# Refining a nanobody against a plasmid stabilization system protein

The nanobody covers a strand, nearby loops and a partly hydrophobic helical surface on its target, a plasmid stabilization system protein from Methanobrevibacter curvatus. All structures and binding effects here are predictions, not measurements, and may be mistaken.

Target sequence: MLINLKNTSYKLIFSNKSDKYLKNLKKDNKEDFNNLISKTILITKNPYDSKSLKCKFKGLKRVEYRGYRIVFYIKNKTNPPEIQILDIGLRKIVYK

Starting nanobody: EVQLQASGGGLVQAGGSLRLSCAASRSIKGYRGMGWYRQAPGKQRELVASILRLGLPIYPDSVKGRFAISRDNAENTVYLQMNSLKPEDTAVYYCNTVDMNGSDFWGQGTQVTVSS

The predicted pose of the binder on its target:
């Protein structure tokens, strides 16, 4: 785990794309919404346990969960450091 | 530069309720999110609740069903209603916002103490 200068956990930030996806998912499938939210929060506790994407997507990480894929970036140069959730969707659609 | 002022902390017995307020010094319309974090002595600061730009509330499992975040854009204020409080909720609570550029701003903390 990287040292946090202010001894805080990673800050969780959602892109506009992921925000919109989650808002629609809450209406369409509340159970999956709740599970994905819990998963994004767990990512902030152990972000380096996630698999890296292929080298052409350098710096991006992914987690697969219940048929969904979460793509995120770890931004360590901020204080506190950040987990930026870039994309969420069904695994076959989010294939970057 | 936005400044955040947190208030509403205090001492309460287990099972009780508190309502925290976080007032912003200027409009936060369009900011990526606002939220509450907490830090107990010797522990890392952790997310308690966040409300995203489009109004979506986010909670960790530890407070889900007991805490509710809400936003009043007319007053540039975010509230955290905390019900069914437990001793493990004892911490300094900090409010936070993230502007459109990804810069974050923190308020001063407010102490919440839950006695058994």
């Amino acid at each position: 785990m990287l040292i946090n200068l202010k001894n805080t956990s990673y800050k969780l930030i959602f892109s506009n794309k992921s925000d919109k996806y989650l808002k629609n998912l809450k209406k369409d499938n509340k159970e999956d919404f709740n599970n994905l939210i819990s998963k994004t929060i767990l990512i902030t506790k152990n972000p380096y346990d996630s698999k890296s994407l292929k080298c052409k997507f350098k710096g991006l990480k992914r987690v697969e969960y219940r048929g969904y894929r979460i793509v995120f970036y770890i931004k360590n140069k901020t204080n506190p450091p950040e987990i930026q959730i870039l994309d969420i969707g069904l695994r076959k659609i989010v294939y970057k | 530069e936005v400044q955040l002022q947190a208030s509403g902390g205090g001492l309460v017995q287990a099972g009780g309720s508190l309502r925290l307020s976080c007032a912003a010094s200027r409009s936060i319309k369009g900011y990526r999110g606002m939220g509450w974090y907490r830090q107990a002595p010797g522990k890392q600061r952790e997310l308690v609740a966040s409300i995203l730009r489009l109004g979506l509330p986010i909670y960790p499992d530890s407070v889900k069903g007991r805490f509710a975040i809400s936003r009043d854009n007319a007053e540039n204020t975010v509230y955290l209603q905390m019900n069914s409080l437990k001793p493990e909720d004892t911490a300094v609570y900090y409010c936070n916002t993230v502007d459109m550029n990804g810069s974050d701003f923190w308020g001063q903390g407010t102490q919440v103490t839950v006695s058994s």

Numbering runs sequentially along each chain and follows no antibody scheme. Each variant alters the current lead, initially the starting nanobody.

## Variant 1

What does G33Q in CDR1 do?

Result: It is favored by the calculation and becomes the current lead. Glycine has no steady target contact, whereas glutamine hydrogen-bonds to the backbone of target Leu12 and Phe14, plausibly anchoring the binder to that strand. Target Lys11 also trades its contacts with binder Asn96 for a salt bridge with Asp104.

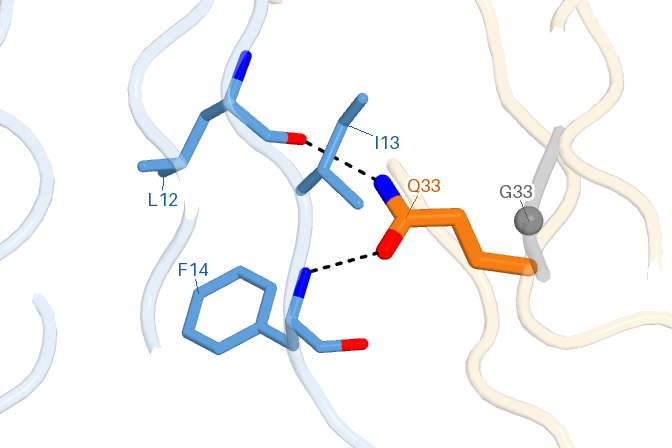
G33Q beside target Leu12, Ile13 and Phe14, with the old side chain gray, the new one orange and target residues blue. These views use one predicted model apiece and draw its polar contacts as dashes; only those that persist from model to model count as bonds in the text.

## Variant 2

How does R53Y in CDR2 fare?

Result: It underperforms in silico and is dropped. Arginine hydrogen-bonds to target Asn16 and, through its backbone, to Asp19. Tyrosine only grazes Asp19, so the lost bonds probably contribute.

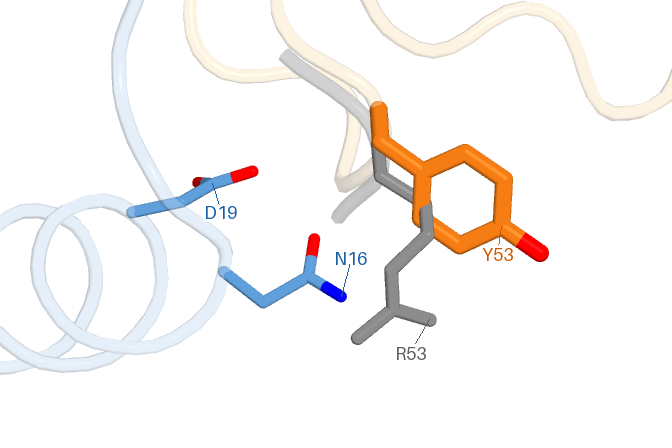
R53Y beside target Asn16 and Asp19.

## Variant 3

What about R53I at the same position?

Result: It is strongly disfavored by the calculation, so Arg53 stays. No reliable pose emerges, leaving the new contacts unknown, although an isoleucine side chain cannot reproduce the hydrogen bond to target Asn16.

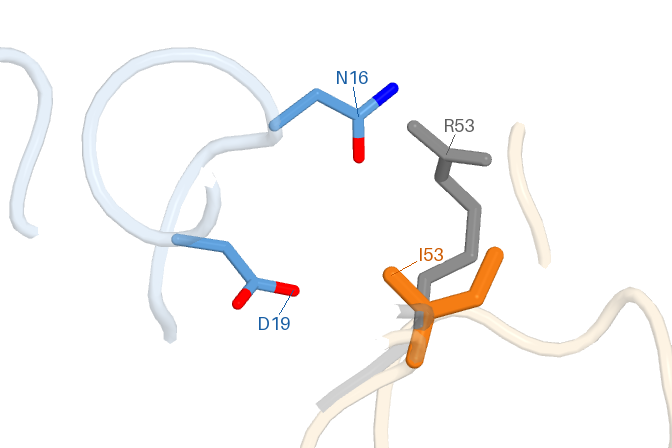
R53I with target Asn16 and Asp19.

## Variant 4

What follows from pairing R53F and I58V in CDR2?

Result: The variant is predicted to bind far more weakly and is discarded. Phenylalanine loses arginine's hydrogen bonds to target Asn16 and Asp19, while valine keeps isoleucine's contacts with target Phe14 and Ile37. Position 53 is a likely contributor, but neither substitution is tested alone.

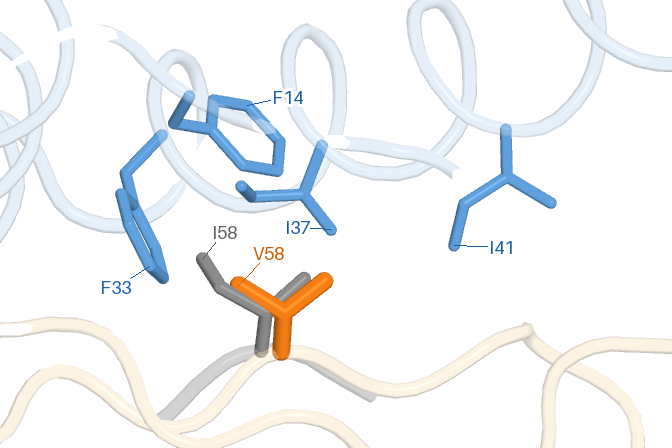
I58V among target Phe14, Phe33, Ile37 and Ile41.

## Variant 5

How does Y59V in CDR2 compare?

Result: It performs about the same in silico and is not adopted. Tyrosine only skims target Ile37 and Ile41, and valine skims Ile41, suggesting that this side chain contributes little.

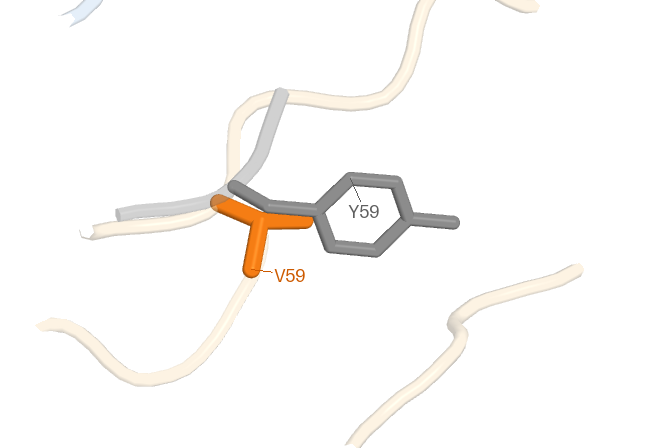
Y59V, with no target residue close enough to draw.

## Variant 6

What is the effect of I58L in CDR2?

Result: Binding is predicted to weaken, so Ile58 stays. Both isomers rest against target Phe14 and Ile37, so the contacts do not explain the difference. Isoleucine's shape may simply fit this patch better.

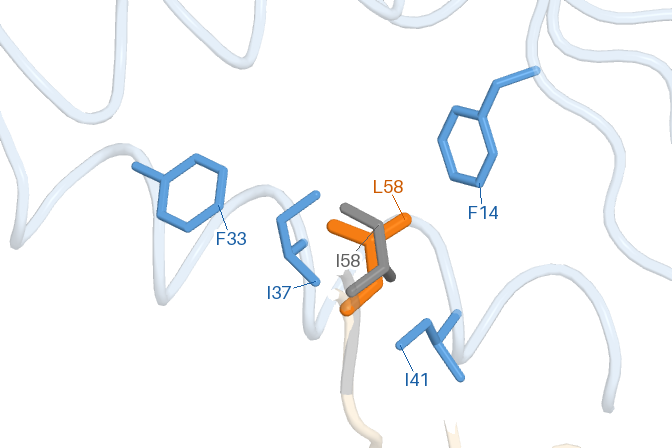
I58L among target Phe14, Phe33, Ile37 and Ile41.

## Variant 7

How do L54V and I58Y in CDR2 fare together?

Result: The pair underperforms badly in silico and is dropped. In the current lead, Leu54 lies against target Asp19, Lys20 and Lys23, and Ile58 against Phe14 and Ile37. The variant cannot be placed reliably. Tyrosine might crowd the hydrophobic patch, but either substitution could be responsible.

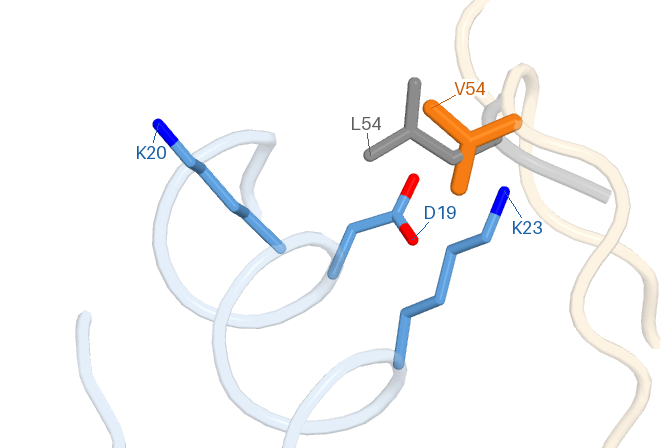
L54V laid onto the earlier design's pose, with target Asp19, Lys20 and Lys23.

## Variant 8

What happens with R32L in CDR1?

Result: The calculation strongly disfavors it, and Arg32 stays. Arginine only brushes target Ile13, Phe14, Asn16 and Gln84, yet with leucine the complex has no dependable pose. Such light contacts do not explain so large an effect.

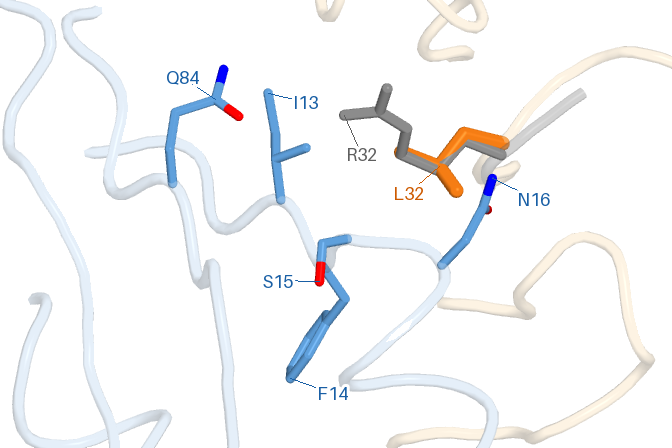
R32L laid onto the earlier design's pose, with target Ile13, Phe14, Ser15, Asn16 and Gln84.

## Variant 9

What does D104S in CDR3 do?

Result: The variant is predicted to bind more tightly and becomes the current lead. Aspartate forms a salt bridge with target Lys11 but sits near the negatively charged target Glu82. Neutral serine holds Lys11 through a hydrogen bond, probably relieving that repulsion.

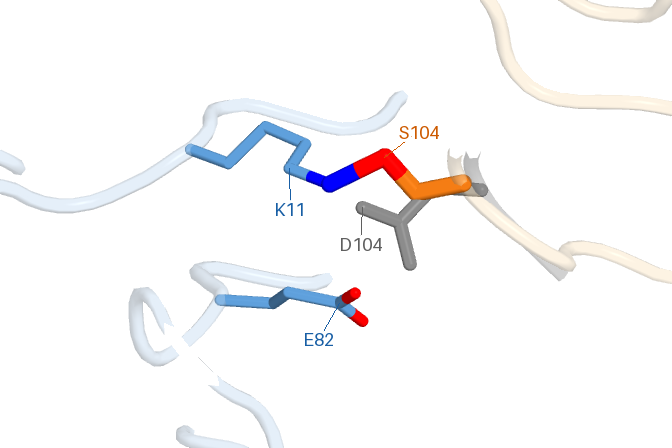
D104S beside target Lys11 and Glu82.

## Variant 10

How does R32L in CDR1 fare alongside L52I in CDR2?

Result: The pair greatly underperforms in silico and is discarded. Without a trustworthy pose, it is unclear whether isoleucine keeps leucine's contacts with target Phe14 and Asp19. R32L is damaging alone, so L52I cannot be judged.

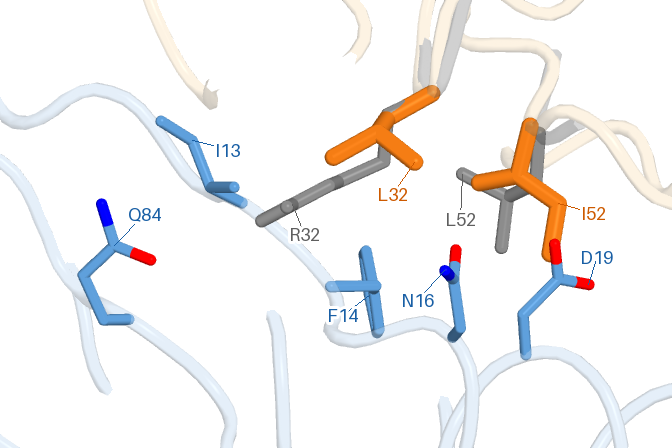
R32L and L52I laid onto the earlier design's pose, with target Ile13, Phe14, Asn16, Asp19 and Gln84.

## Variant 11

What comes of R32K in CDR1 with S104D in CDR3?

Result: The combination is disfavored by the calculation, and neither is kept. Lysine, like arginine, only grazes the target around Ile13 and Asn16. Aspartate restores both the salt bridge to target Lys11 and the like charge near Glu82. This reversal of variant 9 could account for the decline by itself.

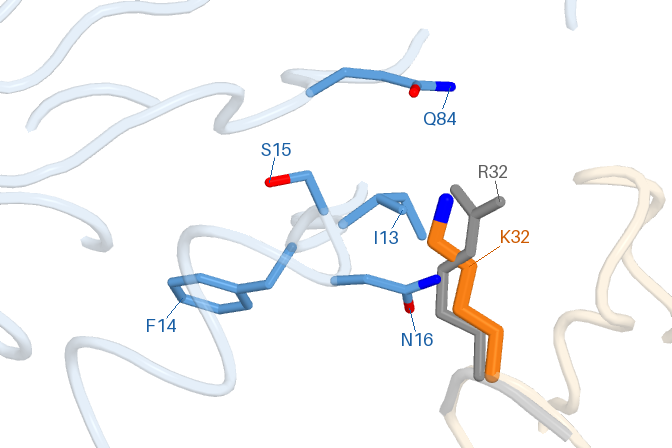
R32K near target Ile13, Phe14, Ser15, Asn16 and Gln84.

## Variant 12

How does L52N in CDR2 perform?

Result: Predicted binding is much weaker, so Leu52 stays. Leucine lies against target Phe14 and Asp19. Asparagine hydrogen-bonds to Asp19 but loses Phe14, and binder residues 53 and 54 lose their backbone bonds to Asp19. The hydrophobic contact may help seat the whole loop.

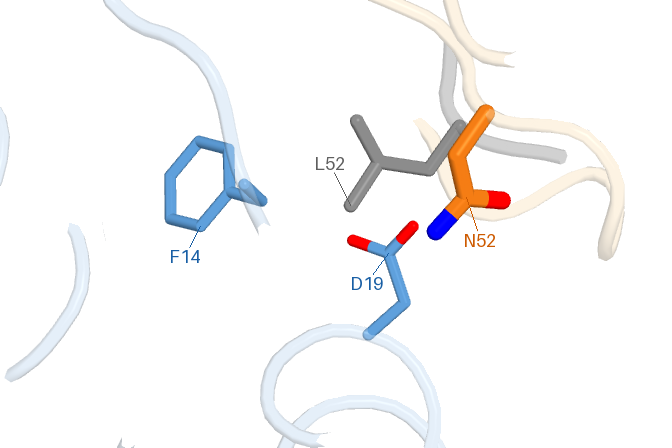
L52N beside target Phe14 and Asp19.

## Variant 13

What about L54S in the same loop?

Result: It outperforms the current lead in silico and is carried forward. Serine gives up leucine's packing against target Asp19 and Lys20 but keeps the backbone bonds to Asp19 and Lys23. Its hydroxyl adds a hydrogen bond to Asp19, which likely suits this charged surface better.

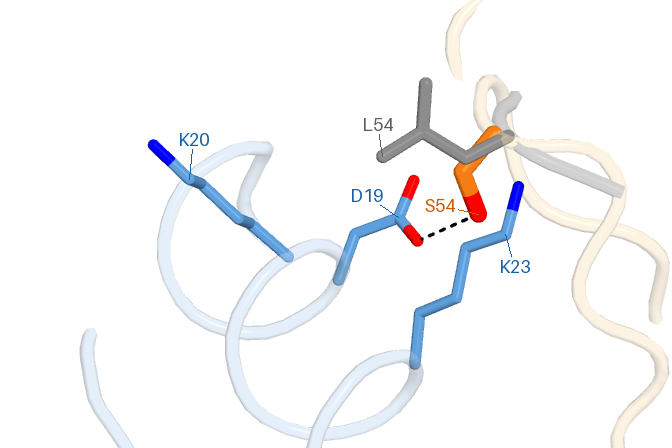
L54S beside target Asp19, Lys20 and Lys23.

## Variant 14

What do Q33Y in CDR1 and V98A in CDR3 do together?

Result: They are heavily disfavored by the calculation and dropped. Tyrosine rests against target Lys11 and Ile13 but loses glutamine's bonds to the strand backbone, while alanine gives up most of valine's contact with Ile13. Several CDR2 contacts also disappear, and the blame cannot be divided.

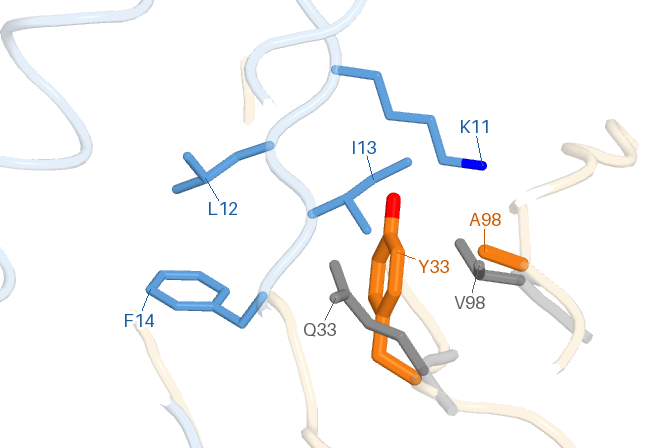
Q33Y and V98A along target Lys11, Leu12, Ile13 and Phe14.

## Variant 15

How do L56V in CDR2 and N96E in CDR3 fare?

Result: The pair is predicted to bind more tightly, and both enter the current lead. Valine keeps leucine's contacts with target Leu22, Lys23 and Phe33. Where asparagine merely rests against target Lys11, glutamate adds a salt bridge. Binder Pro57 also gains contact with target Lys26, while Ser54 loses its backbone bond to Lys23. The salt bridge is a plausible cause, but neither substitution is isolated.

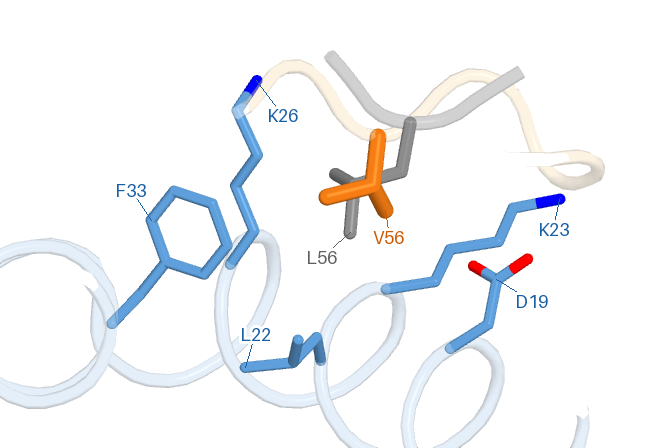
L56V among target Asp19, Leu22, Lys23, Lys26 and Phe33.

## Variant 16

What is the effect of S54D in CDR2?

Result: It underperforms by a wide margin in silico, so Ser54 stays. Aspartate loses serine's side-chain hydrogen bond to target Asp19 and puts a negative charge beside it, making repulsion the likely cause.

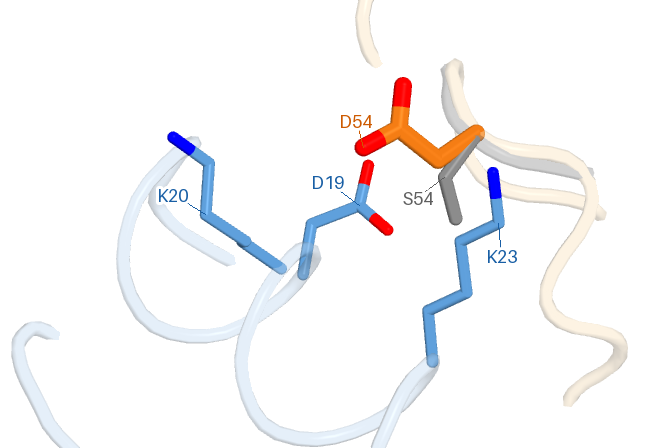
S54D beside target Asp19, Lys20 and Lys23.

## Variant 17

How does F105N in CDR3 compare?

Result: Predicted binding is essentially unchanged, and Phe105 is retained. Both side chains make only glancing contact with target Lys11, consistent with a peripheral role.

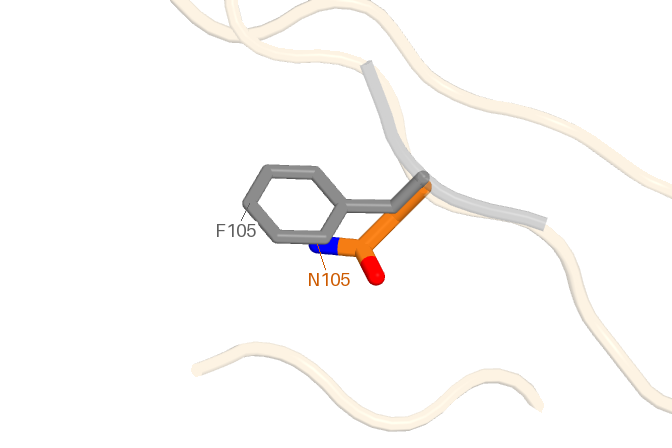
F105N, with no target residue near enough to show.

## The final design

The best design overall is variant 15, carrying G33Q, L54S, L56V, N96E and D104S. It is predicted to bind far more tightly than the starting nanobody, and its interface is modelled with confidence.

Final sequence: EVQLQASGGGLVQAGGSLRLSCAASRSIKGYRQMGWYRQAPGKQRELVASILRSGVPIYPDSVKGRFAISRDNAENTVYLQMNSLKPEDTAVYYCETVDMNGSSFWGQGTQVTVSS

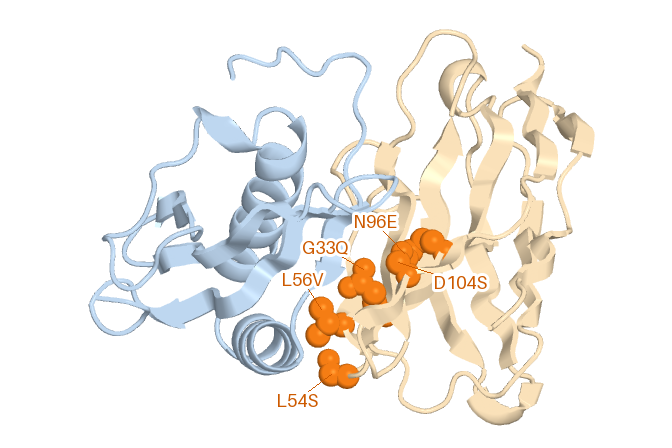
The final complex, with the target pale blue, the binder pale orange and side chains that differ from the start as orange spheres.

## What this target wants from a binder

Along the target strand, the predictions favor glutamine at binder position 33, bonding to the backbone of Leu12 and Phe14. Beside target Lys11 they favor neutral serine at 104, where target Glu82 is close. Binder Glu96, pairing with Lys11, and Val98, covering Ile13, are supported only by double substitutions.

Toward the helices, the predictions favor hydrophobic binder Leu52 and Ile58 around target Phe14, Arg53 beside target Asp19, and a small hydrogen-bond donor at 54. An aliphatic residue at 56 covers target Leu22 and Phe33. Framework contacts, such as binder Leu47 and Pro60 against target Ile41, remain untested.

The calculations argue against aspartate at binder positions 54 and 104, asparagine at 52, leucine at 32 or 58, and aromatic or aliphatic replacements for Arg53.